# Minibinder design review: a bacterial PAS/PAC sensor protein

Target sequence: MMVNDQVMGSLIEQNPDAMIFADTDGKILVWNEAAQRVFGFTKDEAIGESLDIIIPEKLRGPHWRGYDEAIKNRGTKYLGKSMPTKAIHSEGSTIYVELGFSIVLDDKNEVMGVLSSARDITKRFKEERAKREKSK

Starting binder sequence: QSPLDRHRANLEFFKKNPSEIFMFGGLGLFDEEEIKEYPPEDQKELRKMLKELKKVKKKAEREREREREREERER

The predicted pose of the binder on its target:
Amino acid sequence: MMVNDQVMGSLIEQNPDAMIFADTDGKILVWNEAAQRVFGFTKDEAIGESLDIIIPEKLRGPHWRGYDEAIKNRGTKYLGKSMPTKAIHSEGSTIYVELGFSIVLDDKNEVMGVLSSARDITKRFKEERAKREKSK
Amino acid sequence: QSPLDRHRANLEFFKKNPSEIFMFGGLGLFDEEEIKEYPPEDQKELRKMLKELKKVKKKAEREREREREREERER
């Protein structure tokens, strides 16, 4: 079977993890079904908006500094690892996601934007945080 | 892997790679509101880690400022 644009679009749209693509200014251009389940915003609410809509206010400054640095370097040294972080749900509540990302380049090696993946870990993160540390 | 072991590993990563500390709001998991959600016996170590992360952040900010000043001189 030949892989075409429809297949590629379905792979993103139906990915079990949230898939978000944003341009170099942080404007959301892709927001899959799982992103709606994790973050609560519909496509219509998210597409065209800044990534700010899912970033806690106190963290926006640091986030944008990191975003710009990652684009400048075409990557990070956090090689393929995902990182737990805070996000904001459309209802205003704090959620925790396991966040990964990559810098997306075109065929001329210029940055198109940032692809992010996110898995909701809110329940597990809170449960594990509350447990007493017994080792060490 | 315990939550504290993960935080320890992340601290070591940022000490070696200070500019990465701005990624994904990493300090947000170490603010006082987050630390208070941990068992009391863990909070002292977490506050110590927060102090170390703030030093790494200051180092990264100084390095970024020096880079910005160099770029302005090259113009």

Nothing here was measured in a lab; structures and outcomes alike are computed predictions.

## 1. Position 3

Carrying P to F at position 3, the binder was predicted to bind more strongly than the starting design. In the binder's first helix, P3 had touched only target E128. The phenylalanine also reached target P84, I121, R124 and F125, suggesting that a large ring suited this patch of nonpolar groups and long side chains. This variant became the running best.

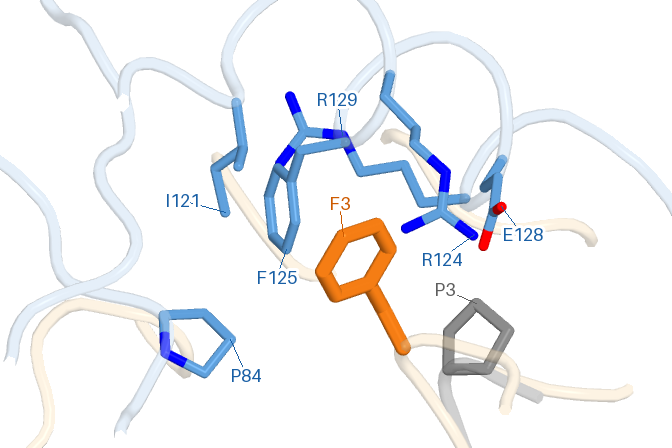
P to F at position 3 near target P84, I121, R124, F125 and E128, with the old side chain gray, the new one orange and target residues blue. In every panel, a dashed line is a polar contact in that particular model; the description keeps to bonds found in a majority of the models.

## 2. Positions 3, 10 and 31

With F to M at position 3, N to Q at position 10 and D to N at position 31, the modelled binder gripped the target far worse. M3 lay against target F125, E128 and R129 but gave up P84, I121 and R124. Q10 kept the contact with target M83, while neutral N31 lost the aspartate's salt bridges to target K58 and K86. Either loss could have mattered, and the running best stayed.

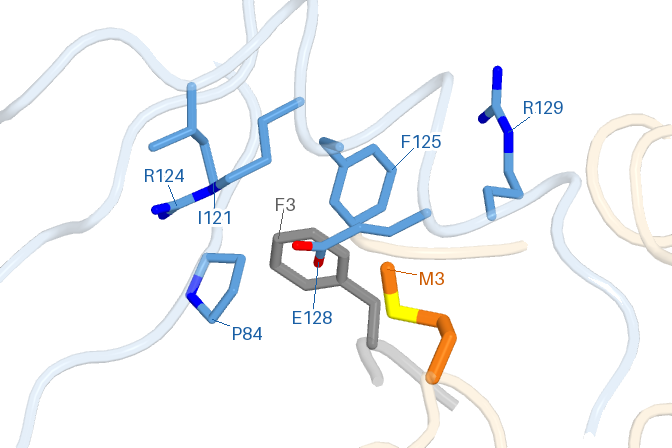
F to M at position 3, with target P84, I121, R124, F125, E128 and R129.

## 3. Positions 10, 22, 33 and 71

Together, N to Y at position 10, F to L at position 22, E to Q at position 33 and E to V at position 71 seemed to diminish predicted affinity sharply. Binder N10 and F22 had touched target M83 and R65, while E33 and E71 had paired with target K86 and K72. The variant could not be placed reliably on the target, leaving the cause unknown, and it was dropped.

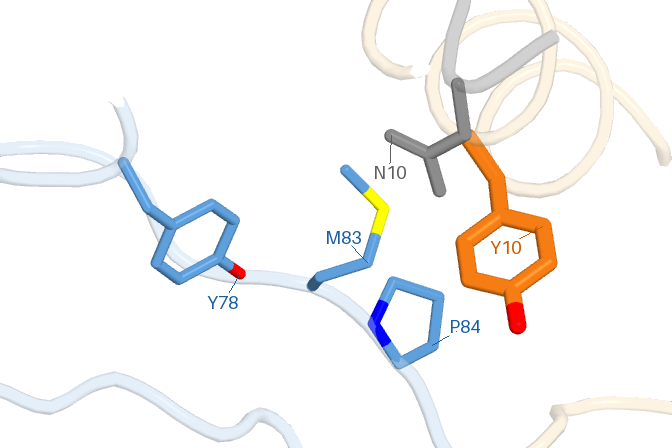
N to Y at position 10, with target Y78, M83 and P84.

## 4. Position 23

Carrying M to Q at position 23, the binder was expected to be much weaker than the running best. In the binder's long loop, M23 had rested against target G66, Y67 and F101. The glutamine kept F101, moved toward A70 and hydrogen-bonded to T76 and the G75 backbone. Those bonds may not have repaid the cost of burying an amide in place of a nonpolar side chain. The running best was unchanged.

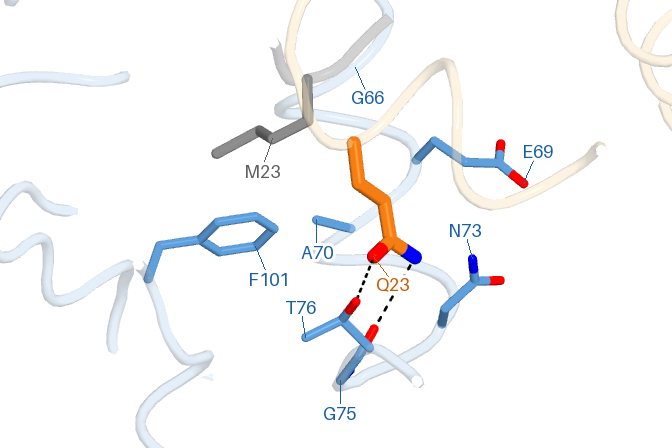
M to Q at position 23, with target G66, A70, G75, T76 and F101.

## 5. Positions 23, 30 and 37

With M to Q at position 23, F to Y at position 30 and E to K at position 37, the binder was predicted to grip better. Q23 touched target T76 and F101, and Y30 met target F125, whereas F30 had lacked a steady partner. K37 stayed beside target R129 despite their like charges. Since Q23 alone had fared badly, the gain presumably depended on Y30, K37 or both. All three mutations were carried forward.

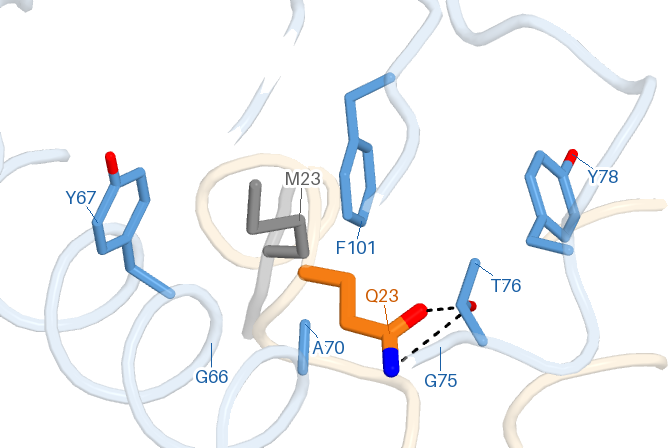
M to Q at position 23, with target G66, Y67, T76 and F101.

## 6. Positions 13, 22, 39 and 71

Combining F to L at position 13, F to D at position 22, P to A at position 39 and E to R at position 71 seemed to cut modelled affinity greatly. L13 still touched target Y78, and D22 gained a salt bridge to target R65. However, A39 only grazed target E133, where proline had also met R132 and K136. R71 replaced a salt bridge to target K72 with a like-charge pairing. These losses may have outweighed the new bridge, and the variant was set aside.

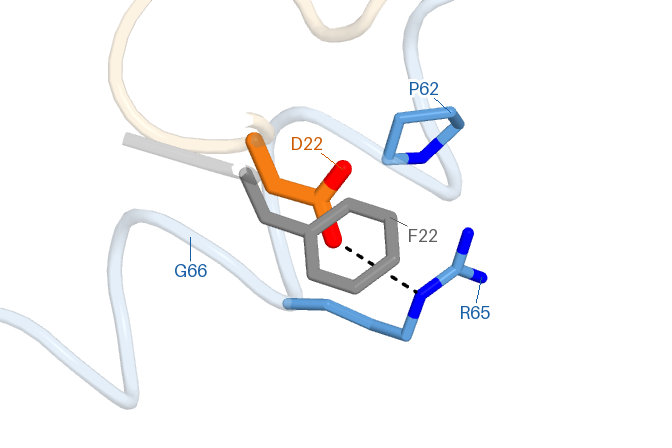
F to D at position 22, with target P62, R65 and G66.

## 7. Positions 20, 22 and 64

Carrying E to A at position 20, F to L at position 22 and R to Y at position 64, the binder was predicted to be far weaker than the running best. A20 exchanged the glutamate's contacts with target T76 and K77 for Y78. The smaller L22 kept target P62 but lost R65, and Y64 hydrogen-bonded to target D68. Binder F3 also slipped off target P84, I121 and R124. No single cause stood out, and nothing was retained.

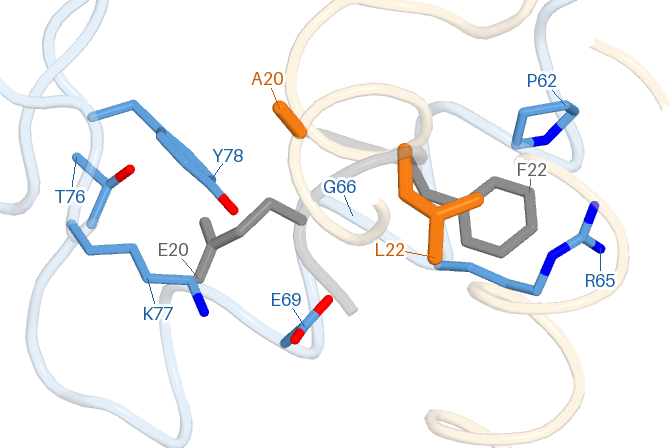
F to L at position 22 and E to A at position 20, with target P62, R65, T76, K77 and Y78.

## 8. Positions 20, 22 and 27

With E to A at position 20, F to L at position 22 and L to A at position 27, the binder's computed grip was much worse. All three shrank loop side chains that had touched the target: E20 at T76 and K77, F22 at P62 and R65, and L27 at M83. Lost contact area was a plausible cause, but no dependable binding arrangement emerged to check this against. The running best stayed.

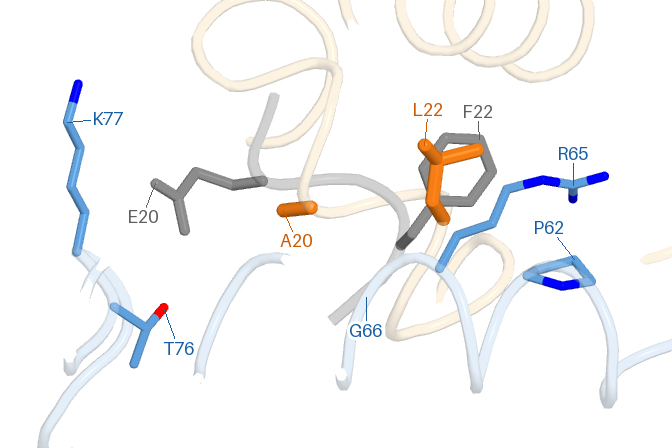
E to A at position 20 and F to L at position 22, laid onto the earlier design's pose beside target P62, R65, T76 and K77.

## 9. Position 6

R to Q at position 6 seemed to diminish predicted affinity severely. From the binder's first helix, R6 had formed a salt bridge with target E98, hydrogen-bonded to the S82 backbone and leaned on P84. The shorter, neutral glutamine kept only P84, which suggested that this site needed arginine's reach and charge. The mutation was discarded.

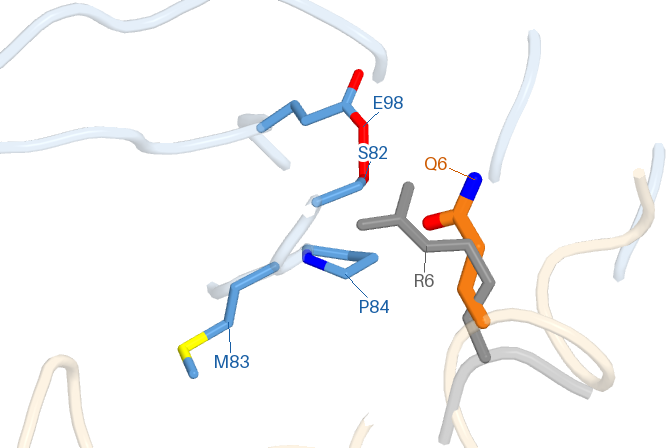
R to Q at position 6, with target S82, P84 and E98.

## 10. Position 64

Carrying R to Y at position 64, the binder was expected to be much weaker than the running best. In the binder's third helix, tyrosine kept the contact with target R65 and removed a like-charge pairing, so the local chemistry did not explain the result. Far away, binder F3 lost target P84, I121 and R124, which may have mattered more. The variant was not kept.

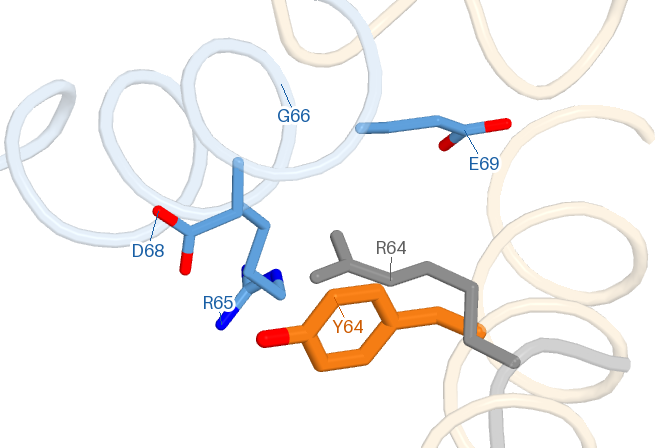
R to Y at position 64, with target R65, D68 and E69.

## 11. Positions 4, 17, 24 and 64

With L to I at position 4, N to D at position 17, F to Y at position 24 and R to Y at position 64, the modelled binder gripped the target better. I4 kept the contact with target R132. N17 had only brushed target K77, but D17 formed a salt bridge with it and hydrogen-bonded to Y78. Y24 retained target Y78, M83 and F101, traded L99 for K81, and added hydrogen bonds to T76 and the Y78 backbone. Y64 hardly met the target.

The new polar contacts along this target loop were a plausible source of the gain, though neither D17 nor Y24 was tested alone. This variant became the running best.

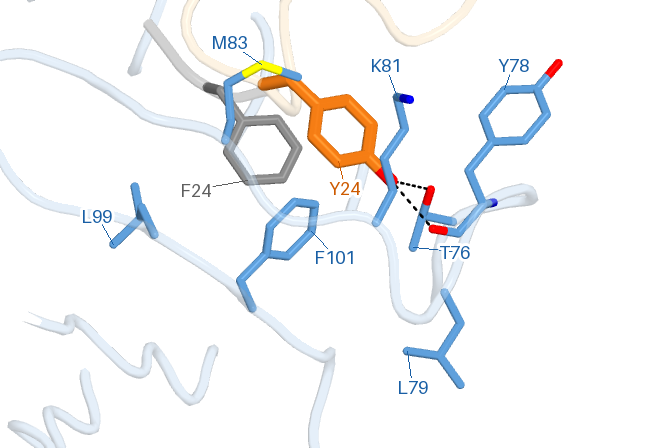
F to Y at position 24, with target T76, Y78, K81, M83, L99 and F101.

## 12. Position 30

Y to L at position 30 seemed to lower computed affinity steeply. The tyrosine in the binder's loop had lain against target F125, whereas leucine found no lasting partner. Hydrogen bonds from binder N10, D17 and S19 also disappeared. Phenylalanine had likewise lacked a steady contact here, so tyrosine's extra reach or its hydroxyl may have mattered more than aromaticity alone. Y30 was retained.

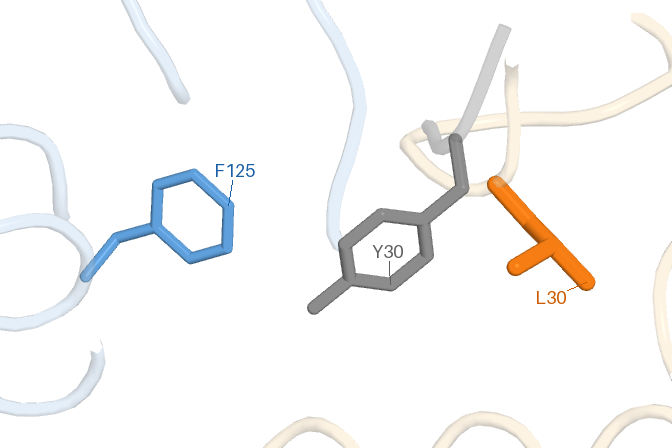
Y to L at position 30, with target F125.

## 13. Position 3

Carrying F to M at position 3, this time alone, the binder was predicted to be far weaker than the running best. Methionine again touched target F125, E128 and R129 while losing P84, I121 and R124. The binder shifted, and its R6 lost the salt bridge to target E98. A flexible nonpolar chain apparently could not anchor the helix as the ring had. F3 stayed.

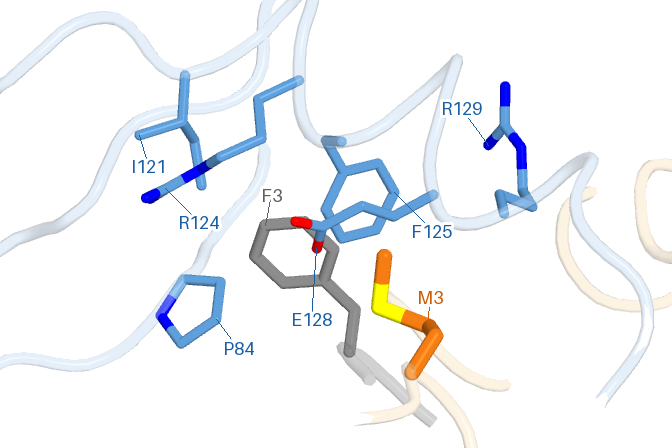
F to M at position 3, with target P84, I121, R124, F125, E128 and R129.

## 14. Position 4

With I to K at position 4, the binder was expected to grip far worse. Both leucine and isoleucine at this first-helix position had rested against target R132. A lysine might have been repelled by that arginine, but the modelled placement was too uncertain to show it. The running best was unchanged.

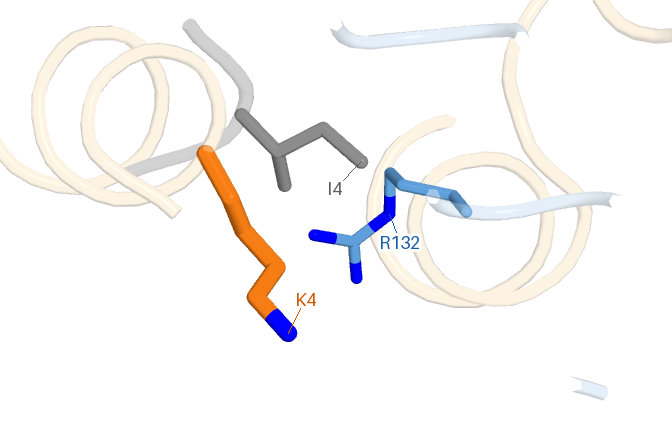
I to K at position 4, laid onto the earlier design's pose beside target R132.

## 15. Position 42

D to F at position 42 seemed to diminish predicted affinity greatly. In the binder's third helix, D42 had formed a salt bridge with target R132, while phenylalanine made no consistent contact. Binder F3 also lost target P84, I121 and R124. The site appeared to want a complementary charge more than bulk, and the mutation was dropped.

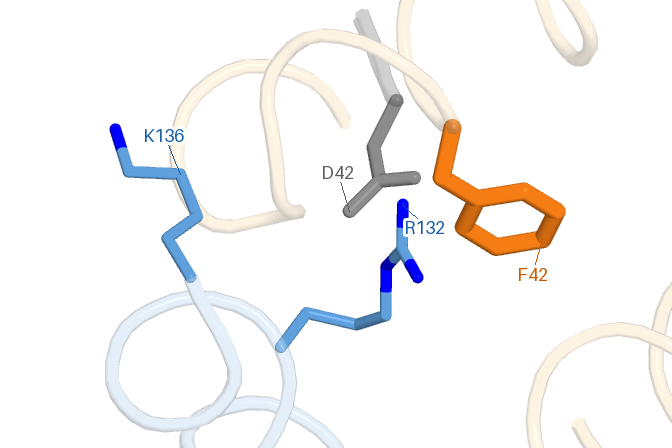
D to F at position 42, with target R132 and K136.

## 16. Positions 3, 20, 29 and 71

Carrying F to Y at position 3, E to A at position 20, L to M at position 29 and E to Q at position 71, the modelled binder was much weaker than the running best. Y3 kept only target E128, and A20 only target Y78. M29 preserved leucine's contacts with target P84, T85, Y96 and F125, while Q71 reduced the salt bridge with target K72 to a hydrogen bond. The binder also shifted. The hydroxyl of Y3 may have fitted poorly, but its effect was not isolated. None of these mutations was kept.

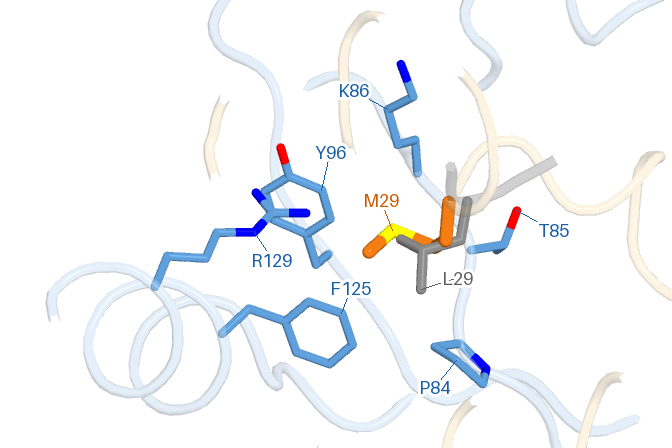
L to M at position 29, with target P84, T85, Y96 and F125.

## 17. Position 20

With E to A at position 20, the binder's predicted grip was worse. E20 had lain along target T76, K77 and Y78, hydrogen-bonding to T76 and the K77 backbone. Alanine only skimmed K77, and binder Y24 lost its own bond to T76. The glutamate thus appeared to support a wider polar network, and it was retained.

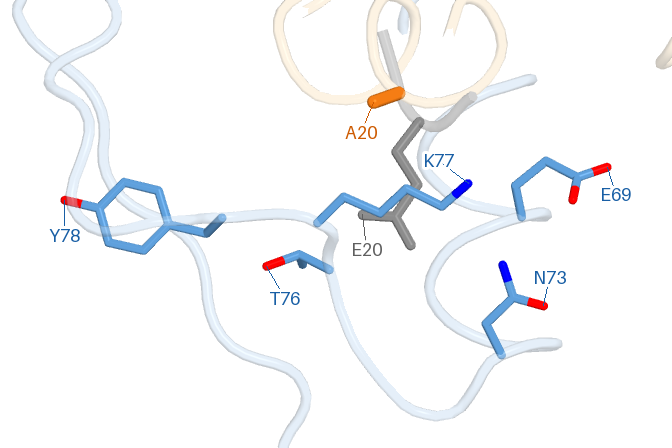
E to A at position 20, with target T76, K77 and Y78.

## The final design and what the target wants

The best design overall was variant 11, predicted to bind far better than the start, with a confidently modelled interface. It carried the mutations from variants 1, 5 and 11.

Final binder sequence: QSFIDRHRANLEFFKKDPSEIFQYGGLGLYDEEEIKKYPPEDQKELRKMLKELKKVKKKAEREYEREREREERER

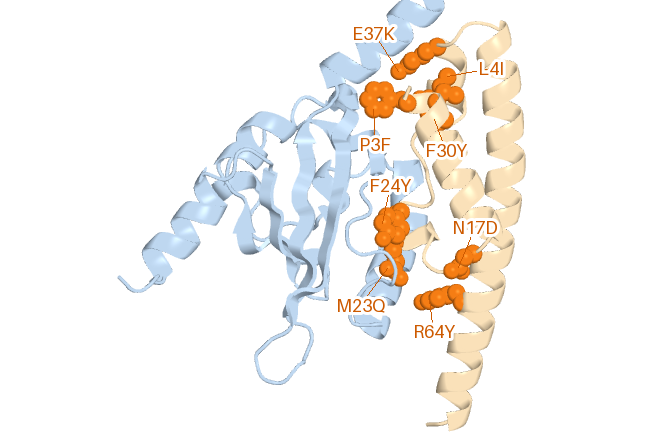
The whole final complex, with the target pale blue, the binder pale orange and side chains that differ from the start as orange spheres.

The predictions favored phenylalanine at binder position 3, spanning target P84, I121, R124, F125 and E128, and arginine at position 6, paired with target E98. They also favored tyrosine at position 30 against target F125, an acid at position 42 for target R132, and a branched nonpolar residue at position 4 beside that same arginine.

Along the target's T76 to Y78 loop, the predictions favored hydrogen-bonding and acidic partners. Binder E20 had direct support, while D17 and Y24 were supported only as part of a group. Binder F22, L29, D31, E34 and E71 supplied further contacts, but none was tested alone.

The predictions argued against replacing the ring at position 3 with methionine, neutralizing position 6, putting lysine at position 4, shrinking position 20 or 30, and trading the acid at position 42 for bulk. Binder Q23 and Y64 each fared badly alone and survived only in combinations, so neither earned a recommendation by itself.